# Reading a minibinder's interface with HypA

The starting design is a 69-residue minibinder set against the hydrogenase maturation factor HypA from Chloroflexota. All structures and outcomes here are computed predictions, not laboratory measurements.

Target sequence: MHELGITENIVNIALDKAKEVQASKITKINLVIGELSGFVPDCIQFYFDFLSKDSIAEGASLHFELAPAQFRCRSCSTVFCPQNTIWTCPKCQSQSVEIAGGRELYIESIEAK

Starting design: NPKGAQYNEAEVMEMIIDIQGKSPDEIKEYFKEHGLSEEQQERALEILENADGLTPIEFVKAMMKVFNQ

Predicted complex (target, then binder):
């Protein structure tokens, strides 16, 4: 169950970081989520509300920042973002590309008091 | 392609990369090999031919919707 497990990891990491700085409350968690991750922010929010109950993370604001899809040219290693529906390297014009970004899900920062 | 399988955005994007530069007949054979029905193949080709104006992620999601029917 991928959203449940990922959200559990997010809660545990946030709590561990808050404990390291002896915070009494987590107020915000800033998350980066990739366009190609397959994770749905509303599902993460749902599991977060459940998993954070009775902890200092309860009621914290989740903010989701989108990480765009990226390609790498297999011919020249140029990393680029697709701009249209024909995916060619802007440097060498090769169509031989691979996905290089957009699958991320991680905590960028937390805000705590 | 077992019934009930769902393609995610990254898988669809990889399939789109794989078909770049192929003729329509080659693309239909590629889709057939991936278990798409004749109707899905026709809809996918229509999106490919009329993709002008779509953003990359809109394009991927349109194709994903067809593939996951």
């Amino acid at each position: 169950m991928h959203e449940l497990g990922i959200t559990e990891n997010i809660v545990n990491i946030a709590l561990d970081k808050a404990k390291e700085v002896q915070a009494s409350k987590i107020t915000k968690i800033n998350l980066v989520i990739g366009e190609l991750s397959g994770f749905v922010p509303d599902c993460i929010q749902f599991y977060f509300d459940f998993l954070s109950k009775d902890s200092i993370a309860e009621g914290a604001s989740l903010h989701f920042e989108l990480a765009p899809a990226q390609f790498r040219c297999r011919s020249c290693s140029t990393v680029f973002c697709p701009q249209n529906t024909i995916w060619t390297c802007p440097k060498c014009q090769s169509q031989s590309v691979e996905i290089a970004g957009g699958r991320e899900l991680y905590i960028e920062s937390i805000e705590a008091k | 392609n077992p019934k009930g399988a769902q393609y995610n955005e990254a898988e669809v994007m990889e399939m789109i990369i794989d078909i770049q530069g192929k003729s329509p007949d080659e693309i239909k054979e590629y889709f057939k090999e991936h278990g798409l029905s004749e109707e899905q193949q026709e809809r996918a080709l229509e999106i490919l031919e009329n993709a002008d104006g779509l953003t990359p992620i809109e394009f991927v999601k349109a194709m994903m919707k067809v593939f996951n029917q």

The binder presents helices 1 and 4 to a patch of strands and loops. On helix 1, M13 sits among target L36, A69, F71, W87 and I99, with I17 nearby on target F71, W87 and V97. Binder E9 rests on target L36, and E14 forms a salt bridge with target R103. On helix 4, P56 lies along target P82, Q83 and N84, and I57 meets target E35. Binder I16, Q20, F59 and V60 also gather around target W87.

## 1. E9D/A10L

With E9D/A10L, predicted recognition of the target is far poorer. In the starting design, E9 leans on target L36, while A10 grazes target L36, I99 and R103. The candidate has no reliable placement, so I can only suggest that the shorter aspartate loses packing or the leucine crowds its neighbours.

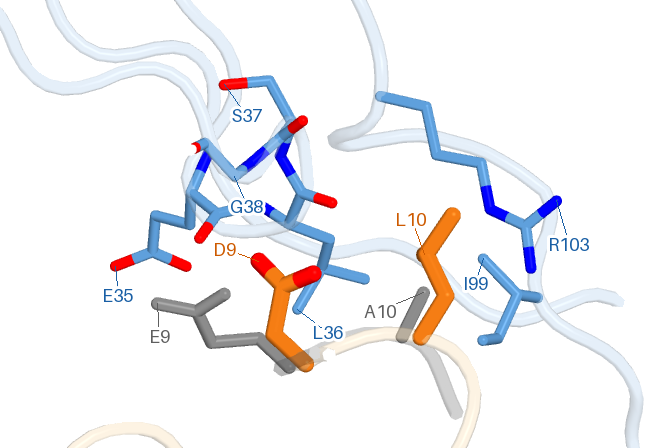
E9D/A10L laid onto the earlier pose, with old side chains gray, new ones orange, and target residues, including L36, I99 and R103, blue. Here and below, any dashes link polar atoms that lie close in one sampled model; the text counts only contacts that most of the models share.

## 2. M63H

For M63H, the computed verdict is an improved binder. Neither side chain at this helix 4 position makes lasting contact with the target, so the effect is presumably indirect. Elsewhere, binder Q20 gains packing against target Q95 and a hydrogen bond to its backbone. M63H is carried forward.

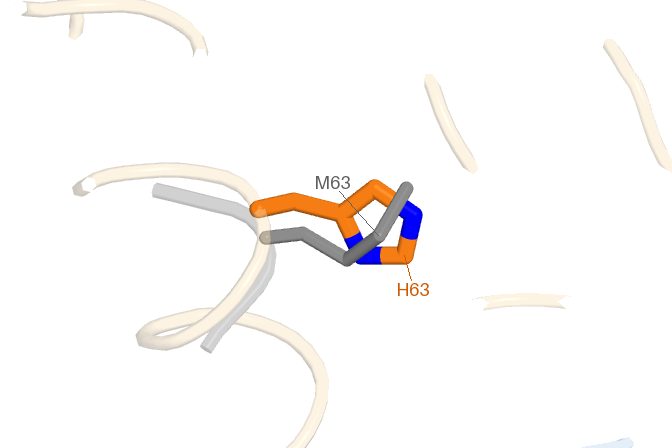
M63H, with no target residue close enough to be drawn.

## 3. M13Y/Q20R

The model suggests that M13Y/Q20R leaves affinity far lower than in the best design so far. M13 had filled a hydrophobic hollow, and Q20 had bonded to the backbone of target W87 and Q95; now no dependable pose emerges. A rigid ring may fit the hollow badly, or arginine may miss the backbone bonds.

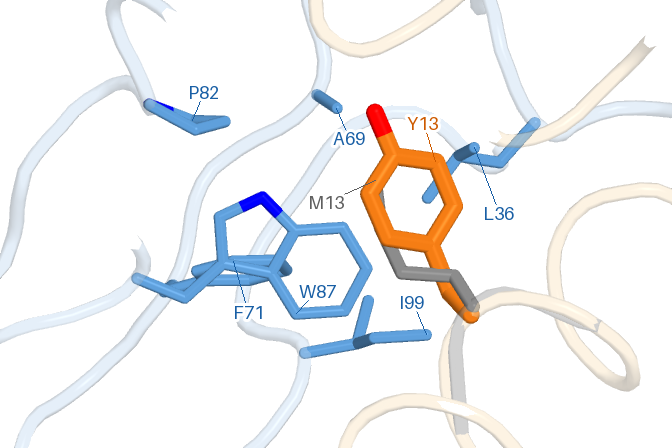
M13Y among target L36, A69, F71, W87 and I99.

## 4. A10L/M13I

A10L/M13I is predicted to hurt binding severely. L10 keeps alanine's contact with target R103 and adds target L36, but I13 no longer reaches target A69. Binder E9 also leaves target L36, and E14 loses both target I99 and its salt bridge. Extra bulk or branching may unseat this stretch of helix 1.

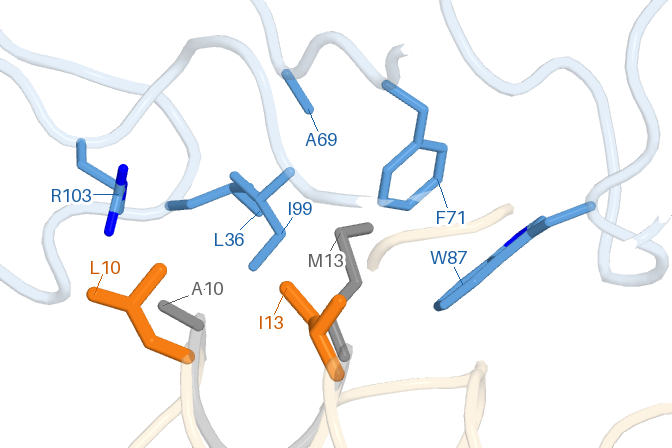
A10L/M13I beside target L36, A69, F71, W87, I99 and R103.

## 5. A10M/I57R

After A10M/I57R, the binder is expected to show a large loss in affinity. R57 turns a packing contact with target E35 into a salt bridge, but binder E9 now sits close to that same negative charge. M10 only brushes target R103, where alanine had packed, while M13 loses target I99 and E14 loses its salt bridge. Larger residues at position 10 may disturb their neighbours, though none is tested alone.

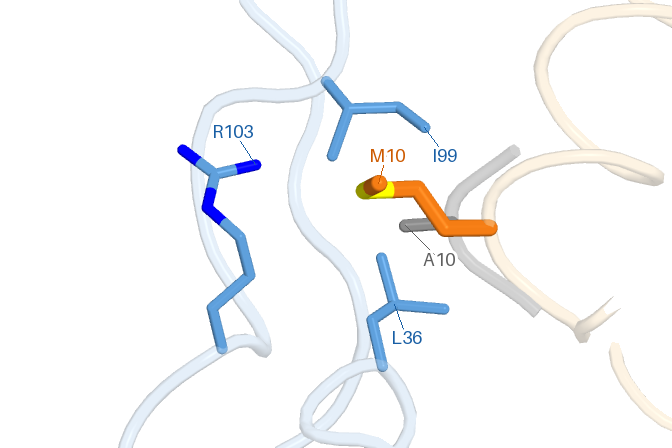
A10M near target L36, I99 and R103.

## 6. Q20H/F59H

In the model, Q20H/F59H looks like a much worse binder than the best design so far. No convincing complex forms, leaving only the old contacts to reason from. F59 had covered target T85 and W87, a job that probably suits polar histidine less well, and H20 may not reproduce glutamine's backbone bonds.

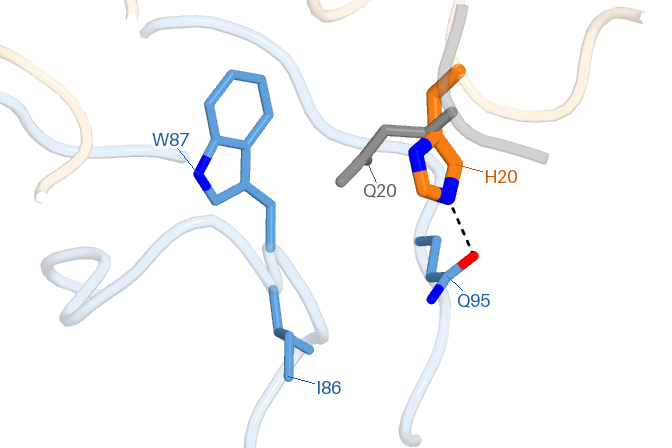
Q20H beside target I86, W87 and Q95.

## 7. Q20S/F59Y

With Q20S/F59Y, modelled recognition is poorer. Y59 preserves the ring's contacts with target T85 and W87, whereas S20 loses the backbone hydrogen bonds and only skims target Q95. Serine's short reach is the likelier cause, although the tyrosine hydroxyl could contribute.

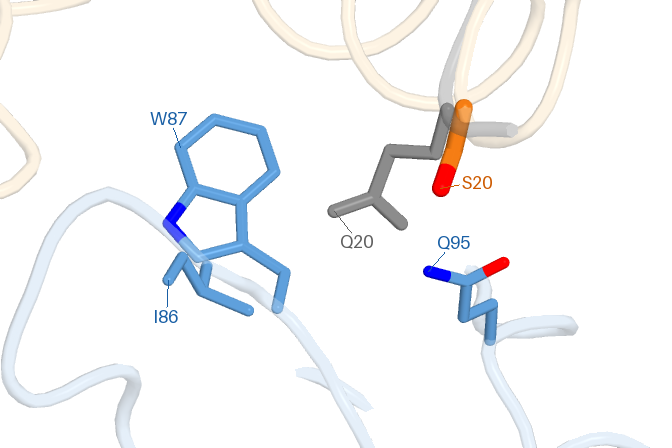
Q20S near target I86, W87 and Q95.

## 8. M13Y/L54S

The predicted verdict on M13Y/L54S is a badly impaired binder. Y13 keeps most of methionine's partners but loses target I99, and binder E9 and F59 come off target L36 and W87, respectively. Loop position 54 hardly meets target T85 with either side chain. I suspect the tyrosine wedges the surfaces apart.

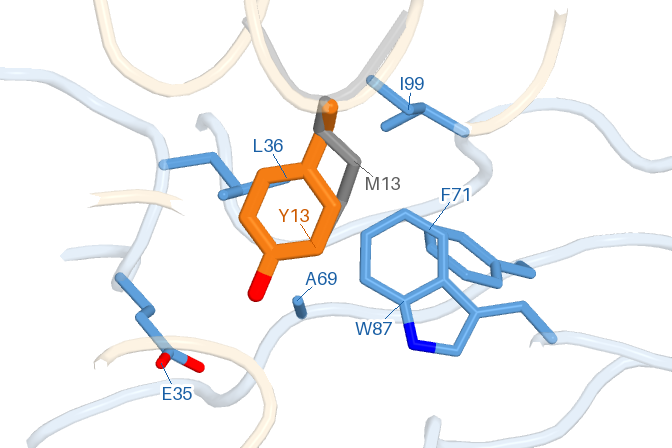
M13Y with target E35, L36, A69, F71, W87 and I99.

## 9. M13V/F59V

The model puts affinity far lower with M13V/F59V. V13 falls short of target A69, and V59 gives up target W87 while keeping only a faint touch on target T85. Binder P56 picks up target W87, but that apparently cannot replace the hydrophobic volume removed from both helices.

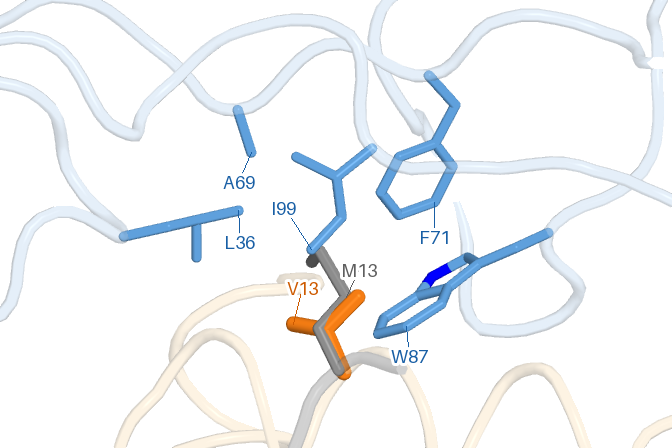
M13V among target L36, A69, F71, W87 and I99.

## 10. I17K/A51M

I17K/A51M is computed to weaken binding greatly. I17 had lain on target F71, W87 and V97, and A51 on target T85, but the candidate cannot be placed with confidence. Burying lysine's charge in that nonpolar patch would be costly, and methionine might also crowd the target loop.

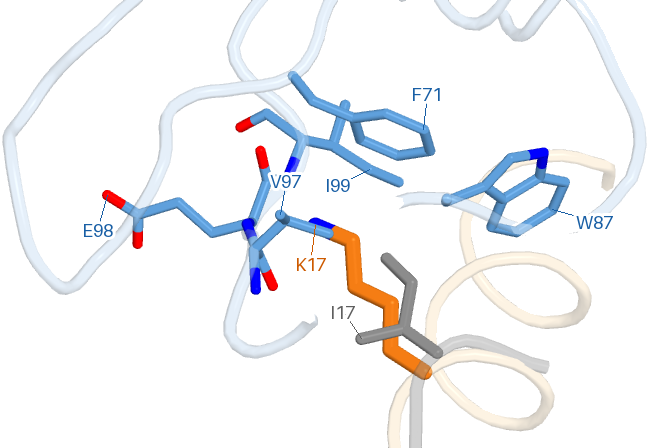
I17K laid onto the earlier pose, near target F71, W87 and V97.

## 11. I16F/V60L

After I16F/V60L, a steep drop in affinity is predicted. Both original side chains touch target W87, and enlarging them together leaves no trustworthy pose. The space around the indole may be too tight for one or both replacements.

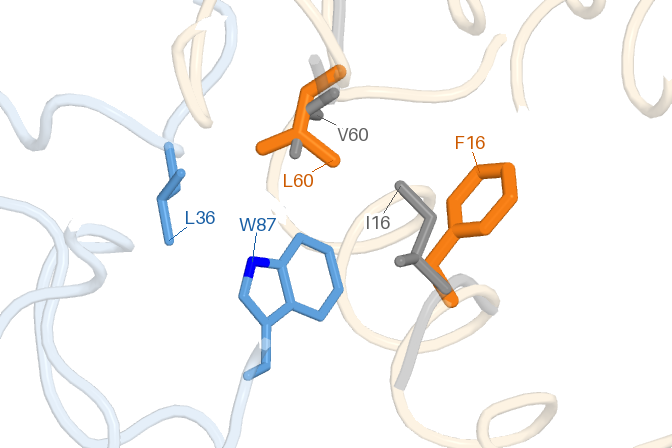
I16F/V60L beside target L36 and W87.

## 12. Q20W/P56W

Q20W/P56W looks like a far weaker binder in the prediction. W20 spreads over target T85, I86, W87 and Q95 but makes no backbone hydrogen bonds. W56 leaves target Q83 and reaches target E35, L36 and A69, while binder M13 loses target A69 and E9 loses target L36. The broader coverage seems to displace better-fitting contacts.

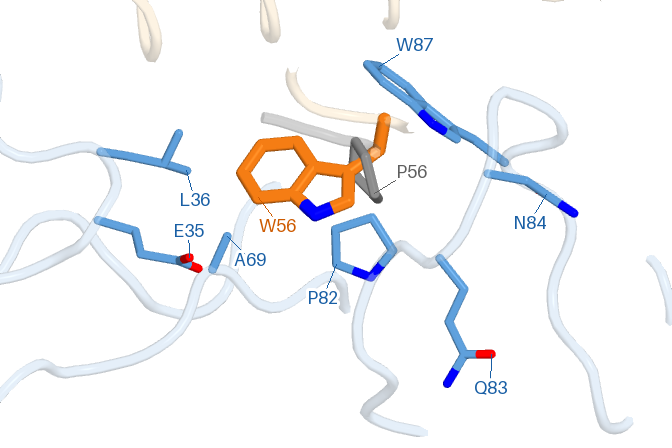
P56W with target E35, L36, A69, P82, Q83 and N84.

## 13. E9P/H63M

With E9P/H63M, predicted recognition is about the same. P9 keeps target L36 and adds target G38, and binder A10 gains a backbone hydrogen bond with target L36. Position 63 still has no steady partner. A benefit from proline could be offsetting the return to methionine, but that is an inference. Neither change is kept.

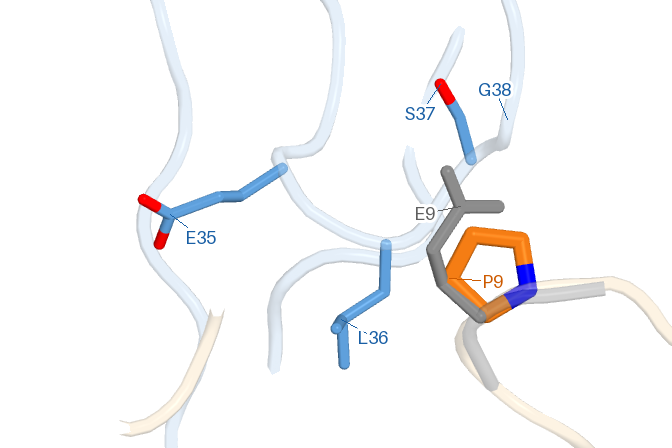
E9P beside target E35, L36, S37 and G38.

## 14. Q6H/I57M

For Q6H/I57M, the modelled verdict is an improved binder. M57 retains isoleucine's contact with target E35 and extends to target L36, as a longer, flexible hydrophobic chain can. Loop position 6 has no persistent contact before or after, which points toward M57 without isolating it. Both changes join M63H in the best design so far.

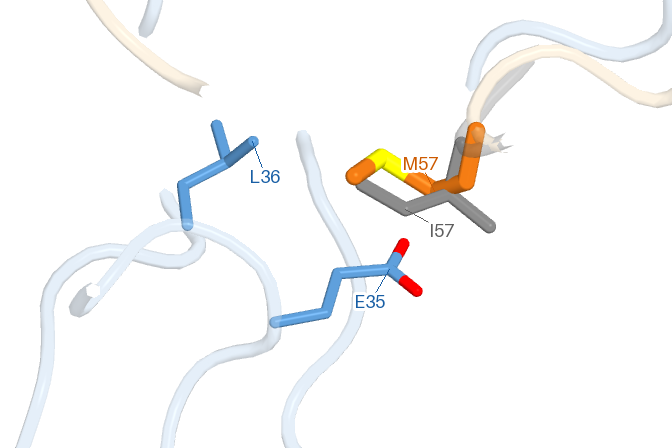
I57M beside target E35 and L36.

## 15. Q20H/F59I

The model suggests that Q20H/F59I leaves affinity much lower. H20 still touches target W87 and Q95 and hydrogen-bonds to the latter, but glutamine's backbone bonds are gone. I59 loses the contacts phenylalanine made, and binder I17 and V60 also let go of target W87. The whole cluster around the indole appears to loosen.

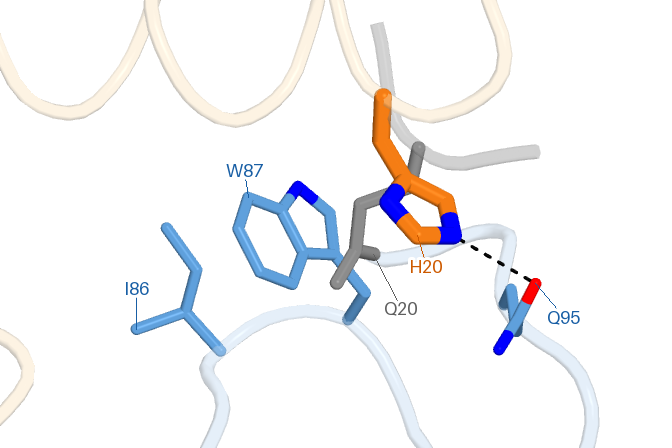
Q20H with target I86, W87 and Q95.

## 16. E9L/I16M

E9L/I16M is predicted to help binding. E9, by now only grazing target L36 and G38, becomes a leucine resting against target L36. That pairs hydrophobic side chains and removes an acid near target E35. M16 stays on target W87 and may adapt to it more easily than isoleucine. Either change could matter, and both are carried forward.

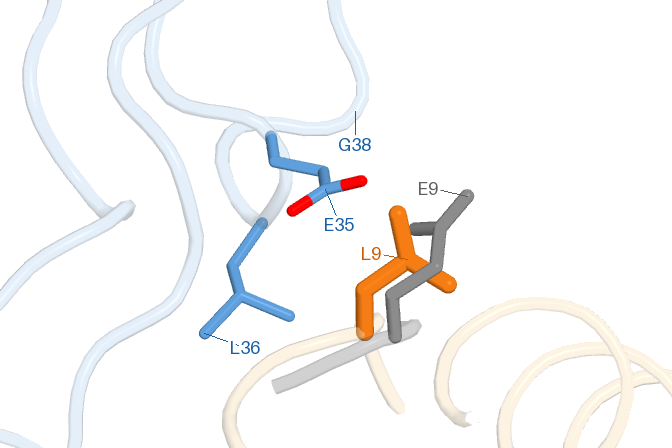
E9L near target E35, L36 and G38.

## 17. E14Y/P56F

After E14Y/P56F, affinity is expected to fall well below that of the best design so far. Y14 adds target E98 and a bond to the backbone of target I99, but forfeits the salt bridge with target R103. F56 bonds backbone to backbone with target N84 and puts its ring against target A69, F71 and W87. Binder M13 loses target A69, as it did alongside W56, and A51 leaves target T85. A large ring here probably competes with M13.

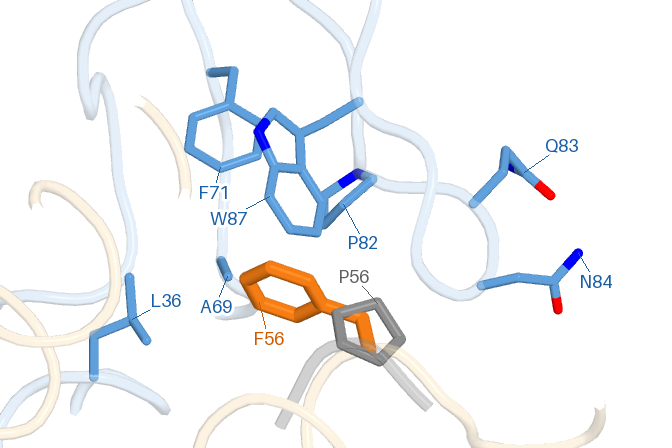
P56F among target A69, F71, P82, N84 and W87.

## What HypA asks of a binder

The best design overall carries Q6H/E9L/I16M/I57M/M63H. It is predicted to bind far better than the start, with a confidently modelled interface.

Final design: NPKGAHYNLAEVMEMMIDIQGKSPDEIKEYFKEHGLSEEQQERALEILENADGLTPMEFVKAHMKVFNQ

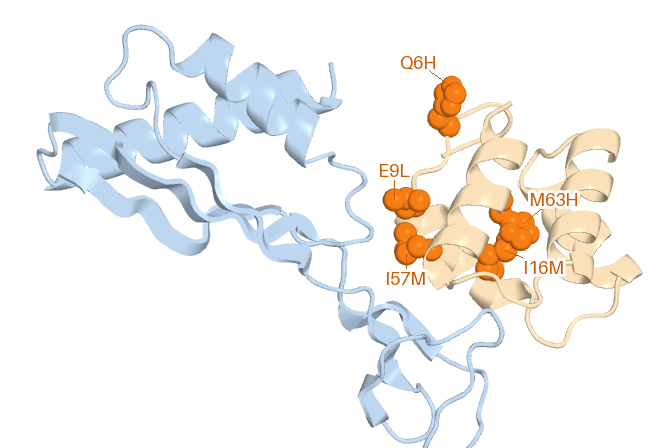
The final complex, with the target pale blue, the binder pale orange, and side chains that differ from the start as orange spheres.

The predictions favor a closely fitted hydrophobic centre around target W87: flexible methionine at binder positions 13 and 16, isoleucine at 17, phenylalanine at 59 and compact valine at 60. At the rim, they favor Q20 for bonding to the backbone of target W87 and Q95, and E14 for pairing with target R103. Hydrophobic L9 and M57 suit target L36, while binder A10, A51 and P56 appear best left small. H63 helps in the model without steady contact, and the contribution of H6 is unresolved.

Because nearly all changes come in pairs, the cautions are inferences. The predictions disfavor rings or branched side chains at binder position 13, charge at 17, bulk at 10 or 56, smaller or more polar residues at 59, enlarging 16 and 60 together, and trading the rim's polar bonds for extra packing.